# Substitutions in a helical minibinder against a Herbaspirillum stress tolerance protein

The starting design was an 87-residue, three-helix minibinder directed at a NirD/YgiW/YdeI family stress tolerance protein from Herbaspirillum. Every complex described here was modelled, and every binding outcome is a prediction rather than a measurement.

Target sequence: MLAFAVVFAGATLTTTAFAQYTGPSHKPSIQTVASAAKSADDTHVVLVGVIIAKLRDEHYTFQDGSGKIEIEIDDKHFPTTPISETTQVRIYGKVDKHFGKDATIDVKKVEPF

Starting binder sequence: SERIRRLIREIRQLLRDVQEYLRQGRVEEEALQRFWQQLHRAAQAAIELIDAGEATPEQIAEVRRLIAEITRELTELQRKVEAARNQ

Predicted starting complex, target first:
């Protein structure tokens, strides 16, 4: 004999369904350096890779499996945790594209992984 | 979740493949590129699953350890490939 309690499905279903958002998450997709380099100016990108060299003040070379790209990271956005050429980072930025120049990324946030 | 466990197994296999390649002493640019691509895909998948809440703190730590180790190995392989190209 099963002792099932009475279920009040109608009383709680609307609140449960309303309280739980099951639609798409608005998180940026991680892209590649190659994809970012072909993207339009001001395209927001999230990349995962390594910063392999400092070129000059606030300018670095960033690398993933698809290629290398110059990135600009204002000193105020650079992490205080030491980062080397073997530290994987997630960077958030925008494609910076000007006529006659290779694309770069204007980086707004760096998260060591 | 099963997705993060499968990914961890795949990342461990990638580390073994890279280590075996290095042990062979090979310095082929195409292999380096394939390994970087595999690492990039693994890192992307890992971050997506972690952001989705599908990983425990222990699993996050293991993923980070594996990715960091593979990154170190591939950085070393990249230096060897560059040295071989200059000869």
């Amino acid at each position: 004999m099963l002792a099932f309690a009475v279920v009040f499905a109608g009383a709680t279903l609307t609140t449960t369904a309303f309280a739980q958002y099951t639609g798409p998450s608005h998180k940026p997709s991680i892209q590649t350096v190659a994809s970012a380099a072909k993207s339009a100016d001001d395209t927001h990108v999230v990349l995962v890779g390594v910063i392999i060299a400092k070129l000059r003040d606030e300018h670095y070379t960033f690398q993933d499996g698809s290629g290398k790209i110059e990135i600009e990271i204002d000193d105020k956005h650079f992490p205080t945790t030491p980062i080397s050429e073997t530290t994987q980072v997630r960077i958030y930025g925008k494609v910076d594209k000007h006529f006659g120049k290779d694309a770069t990324i204007d980086v707004k946030k760096v998260e060591p992984f | 979740s099963e997705r993060i466990r499968r990914l961890i197994r795949e990342i461990r296999q990638l580390l073994r493949d890279v280590q075996e390649y290095l042990r062979q002493g090979r310095v082929e640019e195409e292999a380096l590129q394939r390994f970087w691509q595999q690492l990039h895909r693994a890192a992307q998948a890992a971050i997506e699953l972690i952001d989705a809440g599908e990983a425990t703190p222990e699993q996050i730590a293991e993923v980070r350890r594996l990715i960091a180790e593979i990154t170190r190995e591939l950085t070393e392989l990249q230096r060897k490939v560059e040295a071989a190209r200059n000869q």

The binder's second and third helices lay across strands and loops of the target. On helix 2, Gln44 met target Ile30, Ile47 nestled among target Ile30, Val48, Arg90 and Phe113, and Asp51 formed a salt bridge with target Arg90. On helix 3, Val63, Arg64 and Ile67 gathered around target Phe113, while later turns reached target Gln88, Thr86, Glu85 and Gln63.

Each trial made substitutions in the running best, initially this design, and was compared with it.

## Trial 1: Leu39Met + Ile47Leu + Asp51Ala

Leu39Met + Ile47Leu + Asp51Ala reduced predicted binding. On helix 2, Leu39 had only grazed target Gln88, whereas Ile47 had occupied a largely hydrophobic patch and Asp51 had paired with target Arg90. The variant could not be placed reliably. Lost charge pairing or altered packing may have contributed, but the effects were not separable.

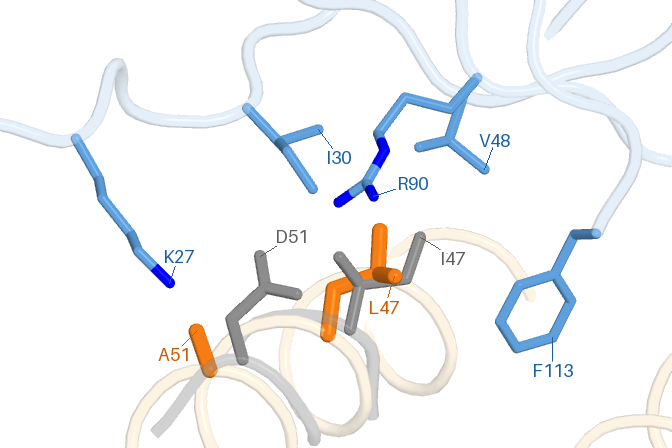
Ile47Leu and Asp51Ala are overlaid on the earlier pose near target Val48, Arg90 and Phe113, with old side chains gray, new ones orange and target residues blue. Throughout, dashed lines are the polar contacts of just the one model drawn; the description keeps to bonds found in a majority of the models.

## Trial 2: His40Gln

His40Gln left predicted binding essentially unchanged. The helix 2 histidine had rested against target Thr32, while glutamine hydrogen-bonded to target Asp64. Exchanging these polar residues seemed an even trade, despite new contacts elsewhere, and His40 was retained.

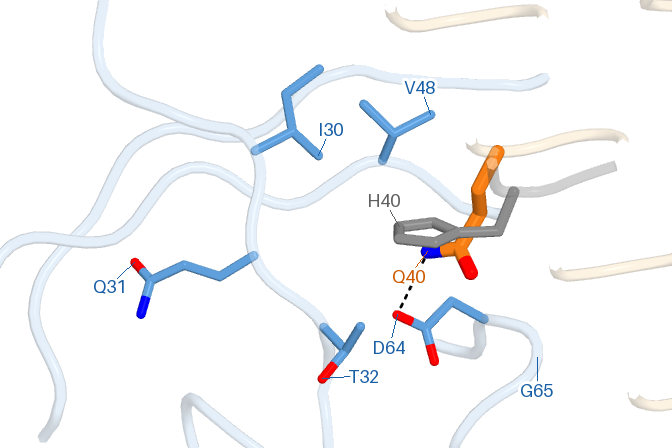
His40Gln is shown with target Thr32, Asp64 and Gly65.

## Trial 3: Gln44Ile

With Gln44Ile, predicted binding was much stronger. Glutamine on helix 2 had touched target Ile30 and hydrogen-bonded to its backbone. Isoleucine gave up that bond but packed against both Ile30 and Val48 of the target, suggesting that covering these hydrophobic side chains was worth more. This variant became the running best.

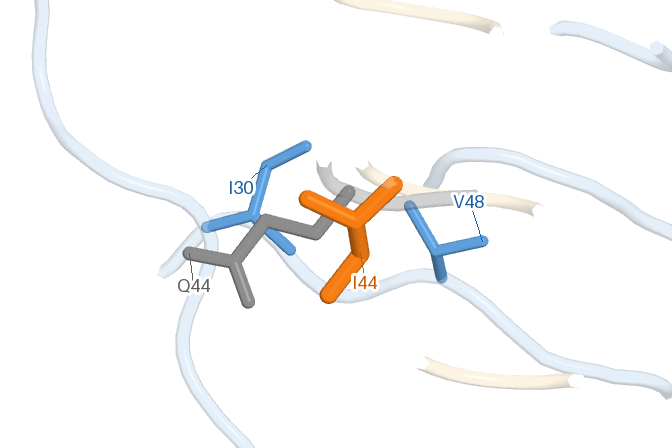
Gln44Ile is shown beside target Ile30 and Val48.

## Trial 4: Ile50Gln

Ile50Gln was predicted to improve binding and was carried forward. Isoleucine on helix 2 had leaned on target Phe113, which glutamine hardly reached. Elsewhere, binder His40 gained a hydrogen bond to the backbone of target Val48, binder Ala43 met target Gln88, and binder Ala46 met target Phe113, although binder Ile67 lost that ring. The benefit may have come from this resettling.

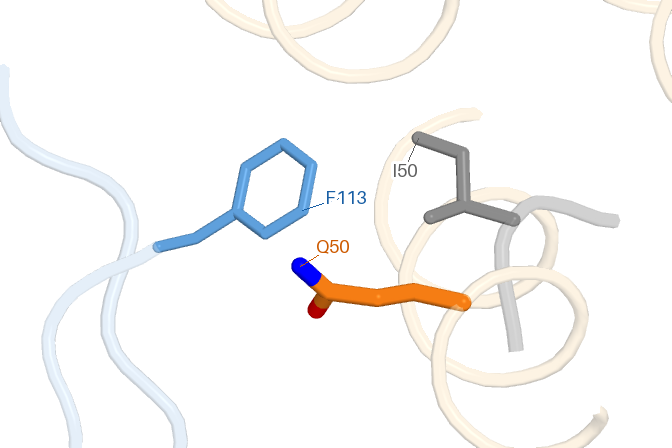
Ile50Gln is shown next to target Phe113.

## Trial 5: Gln33Met + Leu39Arg + Asp51Ala

The modelled interaction became far weaker with Gln33Met + Leu39Arg + Asp51Ala. Binder Gln33 and Leu39 had merely brushed target Gly65 and Gln88, respectively, and no dependable pose emerged after the change. Alanine could not preserve the salt bridge to target Arg90, though the other helix 2 substitutions may also have mattered.

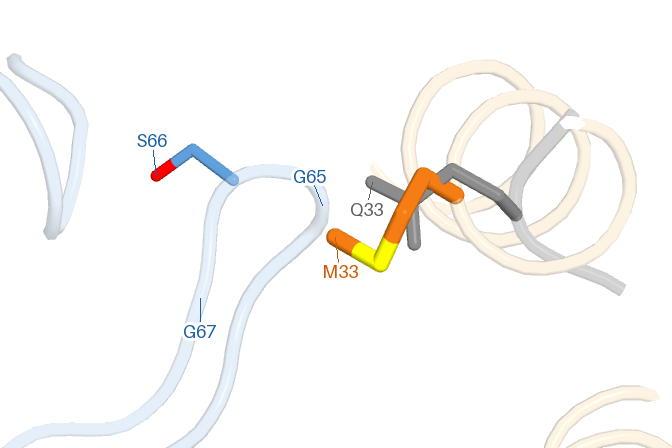
Gln33Met is shown near target Gly65, Ser66 and Gly67.

## Trial 6: Arg64Leu

Arg64Leu was predicted to be severely damaging. Arginine on helix 3 had lain against target Phe113, and the leucine variant had no trustworthy placement. Arginine's length and flat, charged tip can suit an aromatic ring, and hydrophobicity alone was apparently no replacement.

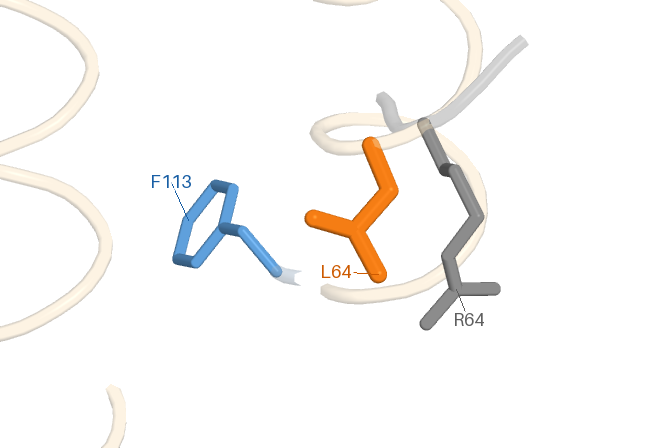
Arg64Leu is shown with target Phe113.

## Trial 7: Ala46Leu

Ala46Leu greatly reduced predicted binding. Alanine on helix 2 had sat against target Phe113, yet the larger leucine scarcely touched it. Binder Ala43 switched from target Gln88 to that ring, and binder Ile44 lost target Val48, suggesting that the extra bulk displaced the helix.

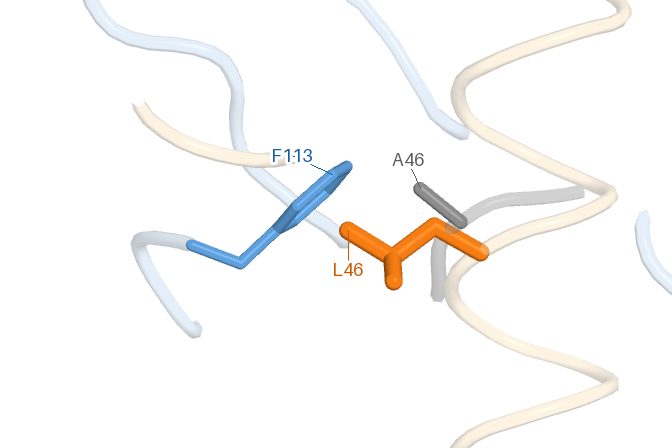
Ala46Leu is shown beside target Phe113.

## Trial 8: Thr71Arg

Predicted binding was far weaker with Thr71Arg. Threonine on helix 3 had contacted target Thr86, and the variant's position was uncertain. A long, charged side chain probably fitted poorly where the helix passed this target loop.

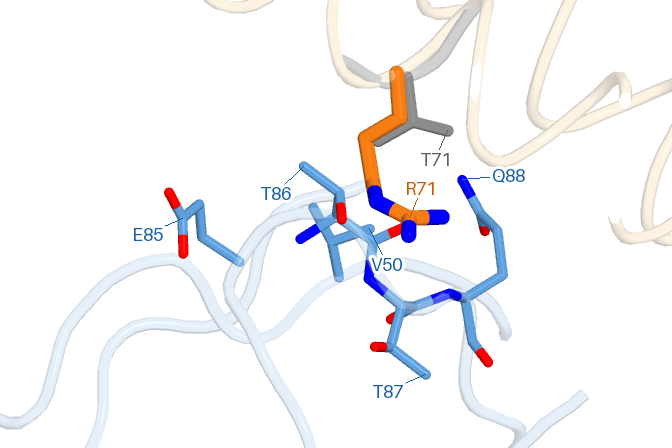
Thr71Arg is overlaid on the earlier pose among target Val50, Glu85, Thr86 and Gln88.

## Trial 9: Ile47Val + Ala68Thr + Thr71Arg

Ile47Val + Ala68Thr + Thr71Arg was predicted to impair binding severely. Valine shortened a side chain that had touched target Val48, Arg90 and Phe113, while the other substitutions added bulk near target Thr86. No reliable pose resulted. Because Thr71Arg alone had caused a large predicted loss, little could be learned about its companions.

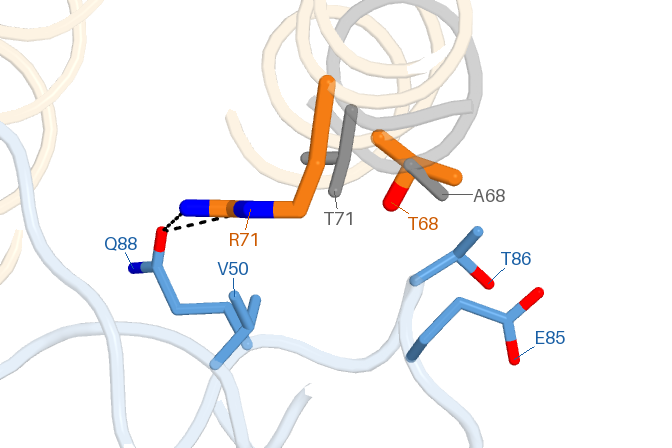
Thr71Arg and Ala68Thr are shown near target Val50, Thr86 and Gln88.

## Trial 10: Asp51Gln

Asp51Gln made the modelled interaction much weaker. Aspartate's salt bridge to target Arg90 gave way to a glancing contact, and binder Ile47 also lost that arginine. Glutamine is polar but neutral, so the negative charge was probably important here.

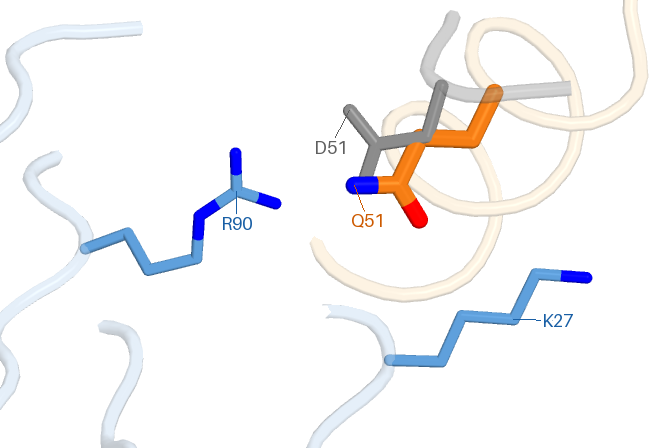
Asp51Gln is shown with target Lys27 and Arg90.

## Trial 11: Ala43Gly

With Ala43Gly, predicted binding was sharply reduced. Alanine on helix 2 had rested on target Gln88, and the glycine variant could not be positioned with confidence. Removing the methyl group may have cost both close packing and helix stability.

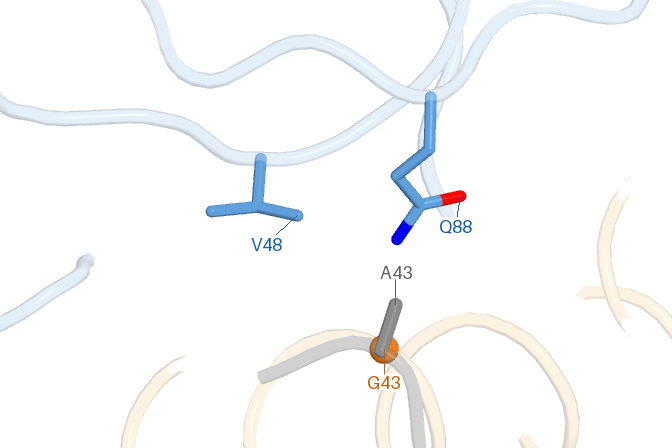
Ala43Gly is shown near target Val48 and Gln88.

## Trial 12: Gln37Glu

Gln37Glu was predicted to be tolerated, with no clear gain, and was not kept. Glutamine on helix 2 had packed against target Gly65, which glutamate only skimmed. That contact apparently contributed little.

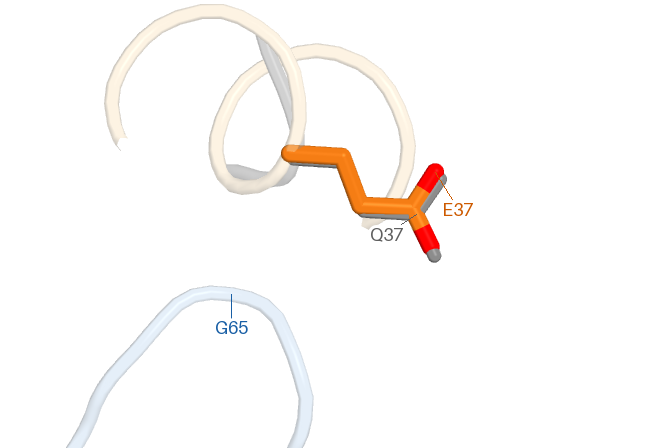
Gln37Glu is shown beside target Gly65.

## Trial 13: Asp51Val

Asp51Val left predicted binding far weaker. Valine made no lasting target contact where aspartate had paired with target Arg90. Together with the glutamine result, this pointed to a need for an acidic side chain.

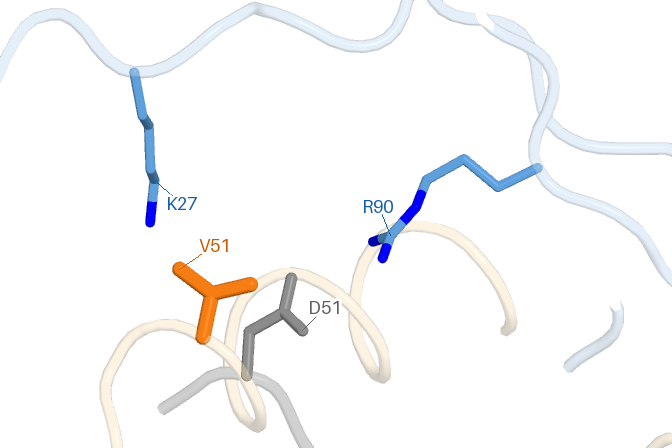
Asp51Val is shown near target Lys27 and Arg90.

## Trial 14: Ile67Leu

Ile67Leu greatly improved predicted binding and gave a new running best. Isoleucine on helix 3 had been touching target Gln88; leucine kept that contact and also reached target Phe113. Binder Gln50 now engaged the same ring, and binder Trp36 and Thr71 met target Val50. Since the isomers are equal in size, moving the branch point probably allowed a closer fit.

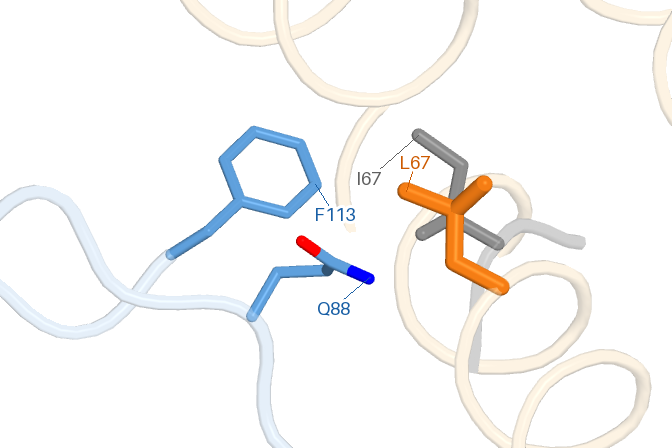
Ile67Leu is shown with target Gln88 and Phe113.

## Trial 15: Ala46Thr

Ala46Thr was predicted to impair binding. Threonine preserved alanine's contact with target Phe113, but binder Gln50, Ile60 and Val63 all lost theirs. As with leucine at position 46, a larger side chain seemed to disturb its neighbours' packing.

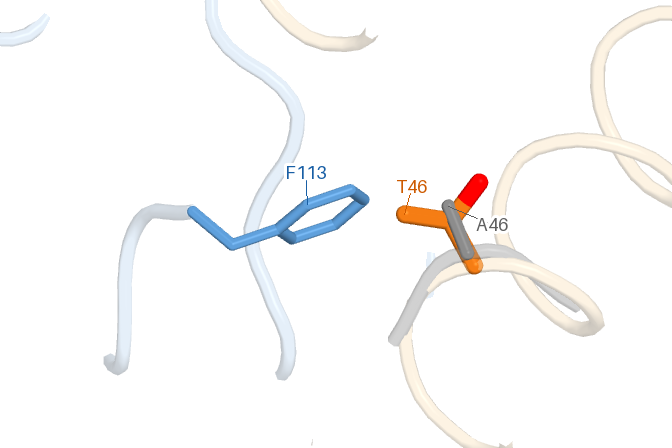
Ala46Thr is shown next to target Phe113.

## Trial 16: Ala31Pro + Thr56Asp + Thr75Leu

Ala31Pro + Thr56Asp + Thr75Leu was predicted to be advantageous, and all three entered the running best. Positions 31, on helix 2, and 56, in a loop, had no persistent target contact before or after. Thr75 on helix 3 also had none by this stage, whereas leucine reached target Ile52 and Glu85. That packing was a plausible contributor, but no variant isolated it.

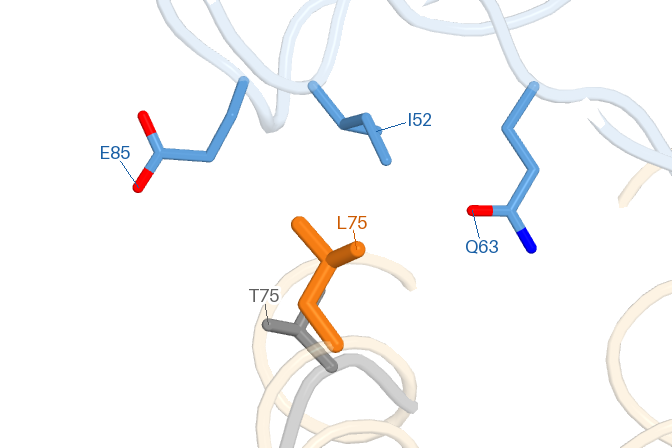
Thr75Leu is shown among target Ile52, Gln63 and Glu85.

## Trial 17: Ile11Leu + Thr71Ile + Gln78Glu

The modelled interaction got weaker with Ile11Leu + Thr71Ile + Gln78Glu. Position 11 on helix 1 stayed out of the interface, and Ile71 kept threonine's contacts with target Val50 and Thr86. Position 78 traded a hydrogen bond to target Gln63 for a salt bridge to target Lys68. Meanwhile, binder Glu82 lost its own bridge to that lysine, and binder Leu75 lost target Ile52. The glutamates may have competed, but no single substitution could be blamed.

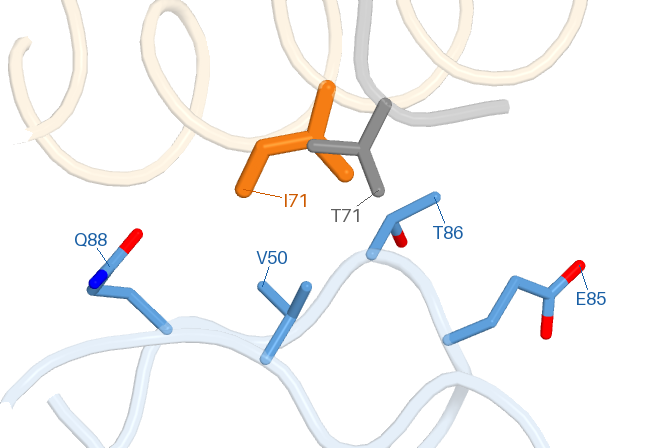
Thr71Ile is shown with target Val50, Glu85, Thr86 and Gln88.

## The resulting design

The overall best design carried Ala31Pro + Gln44Ile + Ile50Gln + Thr56Asp + Ile67Leu + Thr75Leu. Its predicted binding was far stronger than that of the starting design, and its interface was modelled with confidence.

Final binder sequence: SERIRRLIREIRQLLRDVQEYLRQGRVEEEPLQRFWQQLHRAAIAAIELQDAGEADPEQIAEVRRLLAEITRELLELQRKVEAARNQ

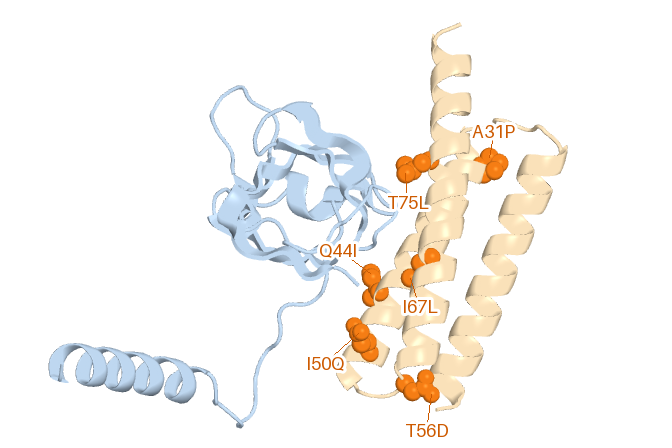
The whole final complex is shown with the target pale blue, the binder pale orange and the side chains that differ from the start as orange spheres.

## What this target wants from a binder

The predictions favored closely fitted hydrophobic side chains on helices 2 and 3: Ile44 over target Ile30 and Val48, with Ile47 alongside, and Leu67 against target Gln88 and Phe113. Binder Leu75 near target Ile52 was supported only as part of a combination. Among charged residues, they favored an acid at binder position 51 facing target Arg90, and arginine at 64, which in the final model both lay against target Phe113 and hydrogen-bonded to its backbone.

Where the surfaces came close, the predictions favored small binder residues: alanine at 43 and 46, and threonine at 71. Binder positions 37 and 40 each tolerated a polar replacement, and glutamine was preferred to isoleucine at 50. The substitutions to avoid, by these predictions, were glycine at 43, added bulk at 46, a neutral residue at 51, leucine at 64 and arginine at 71.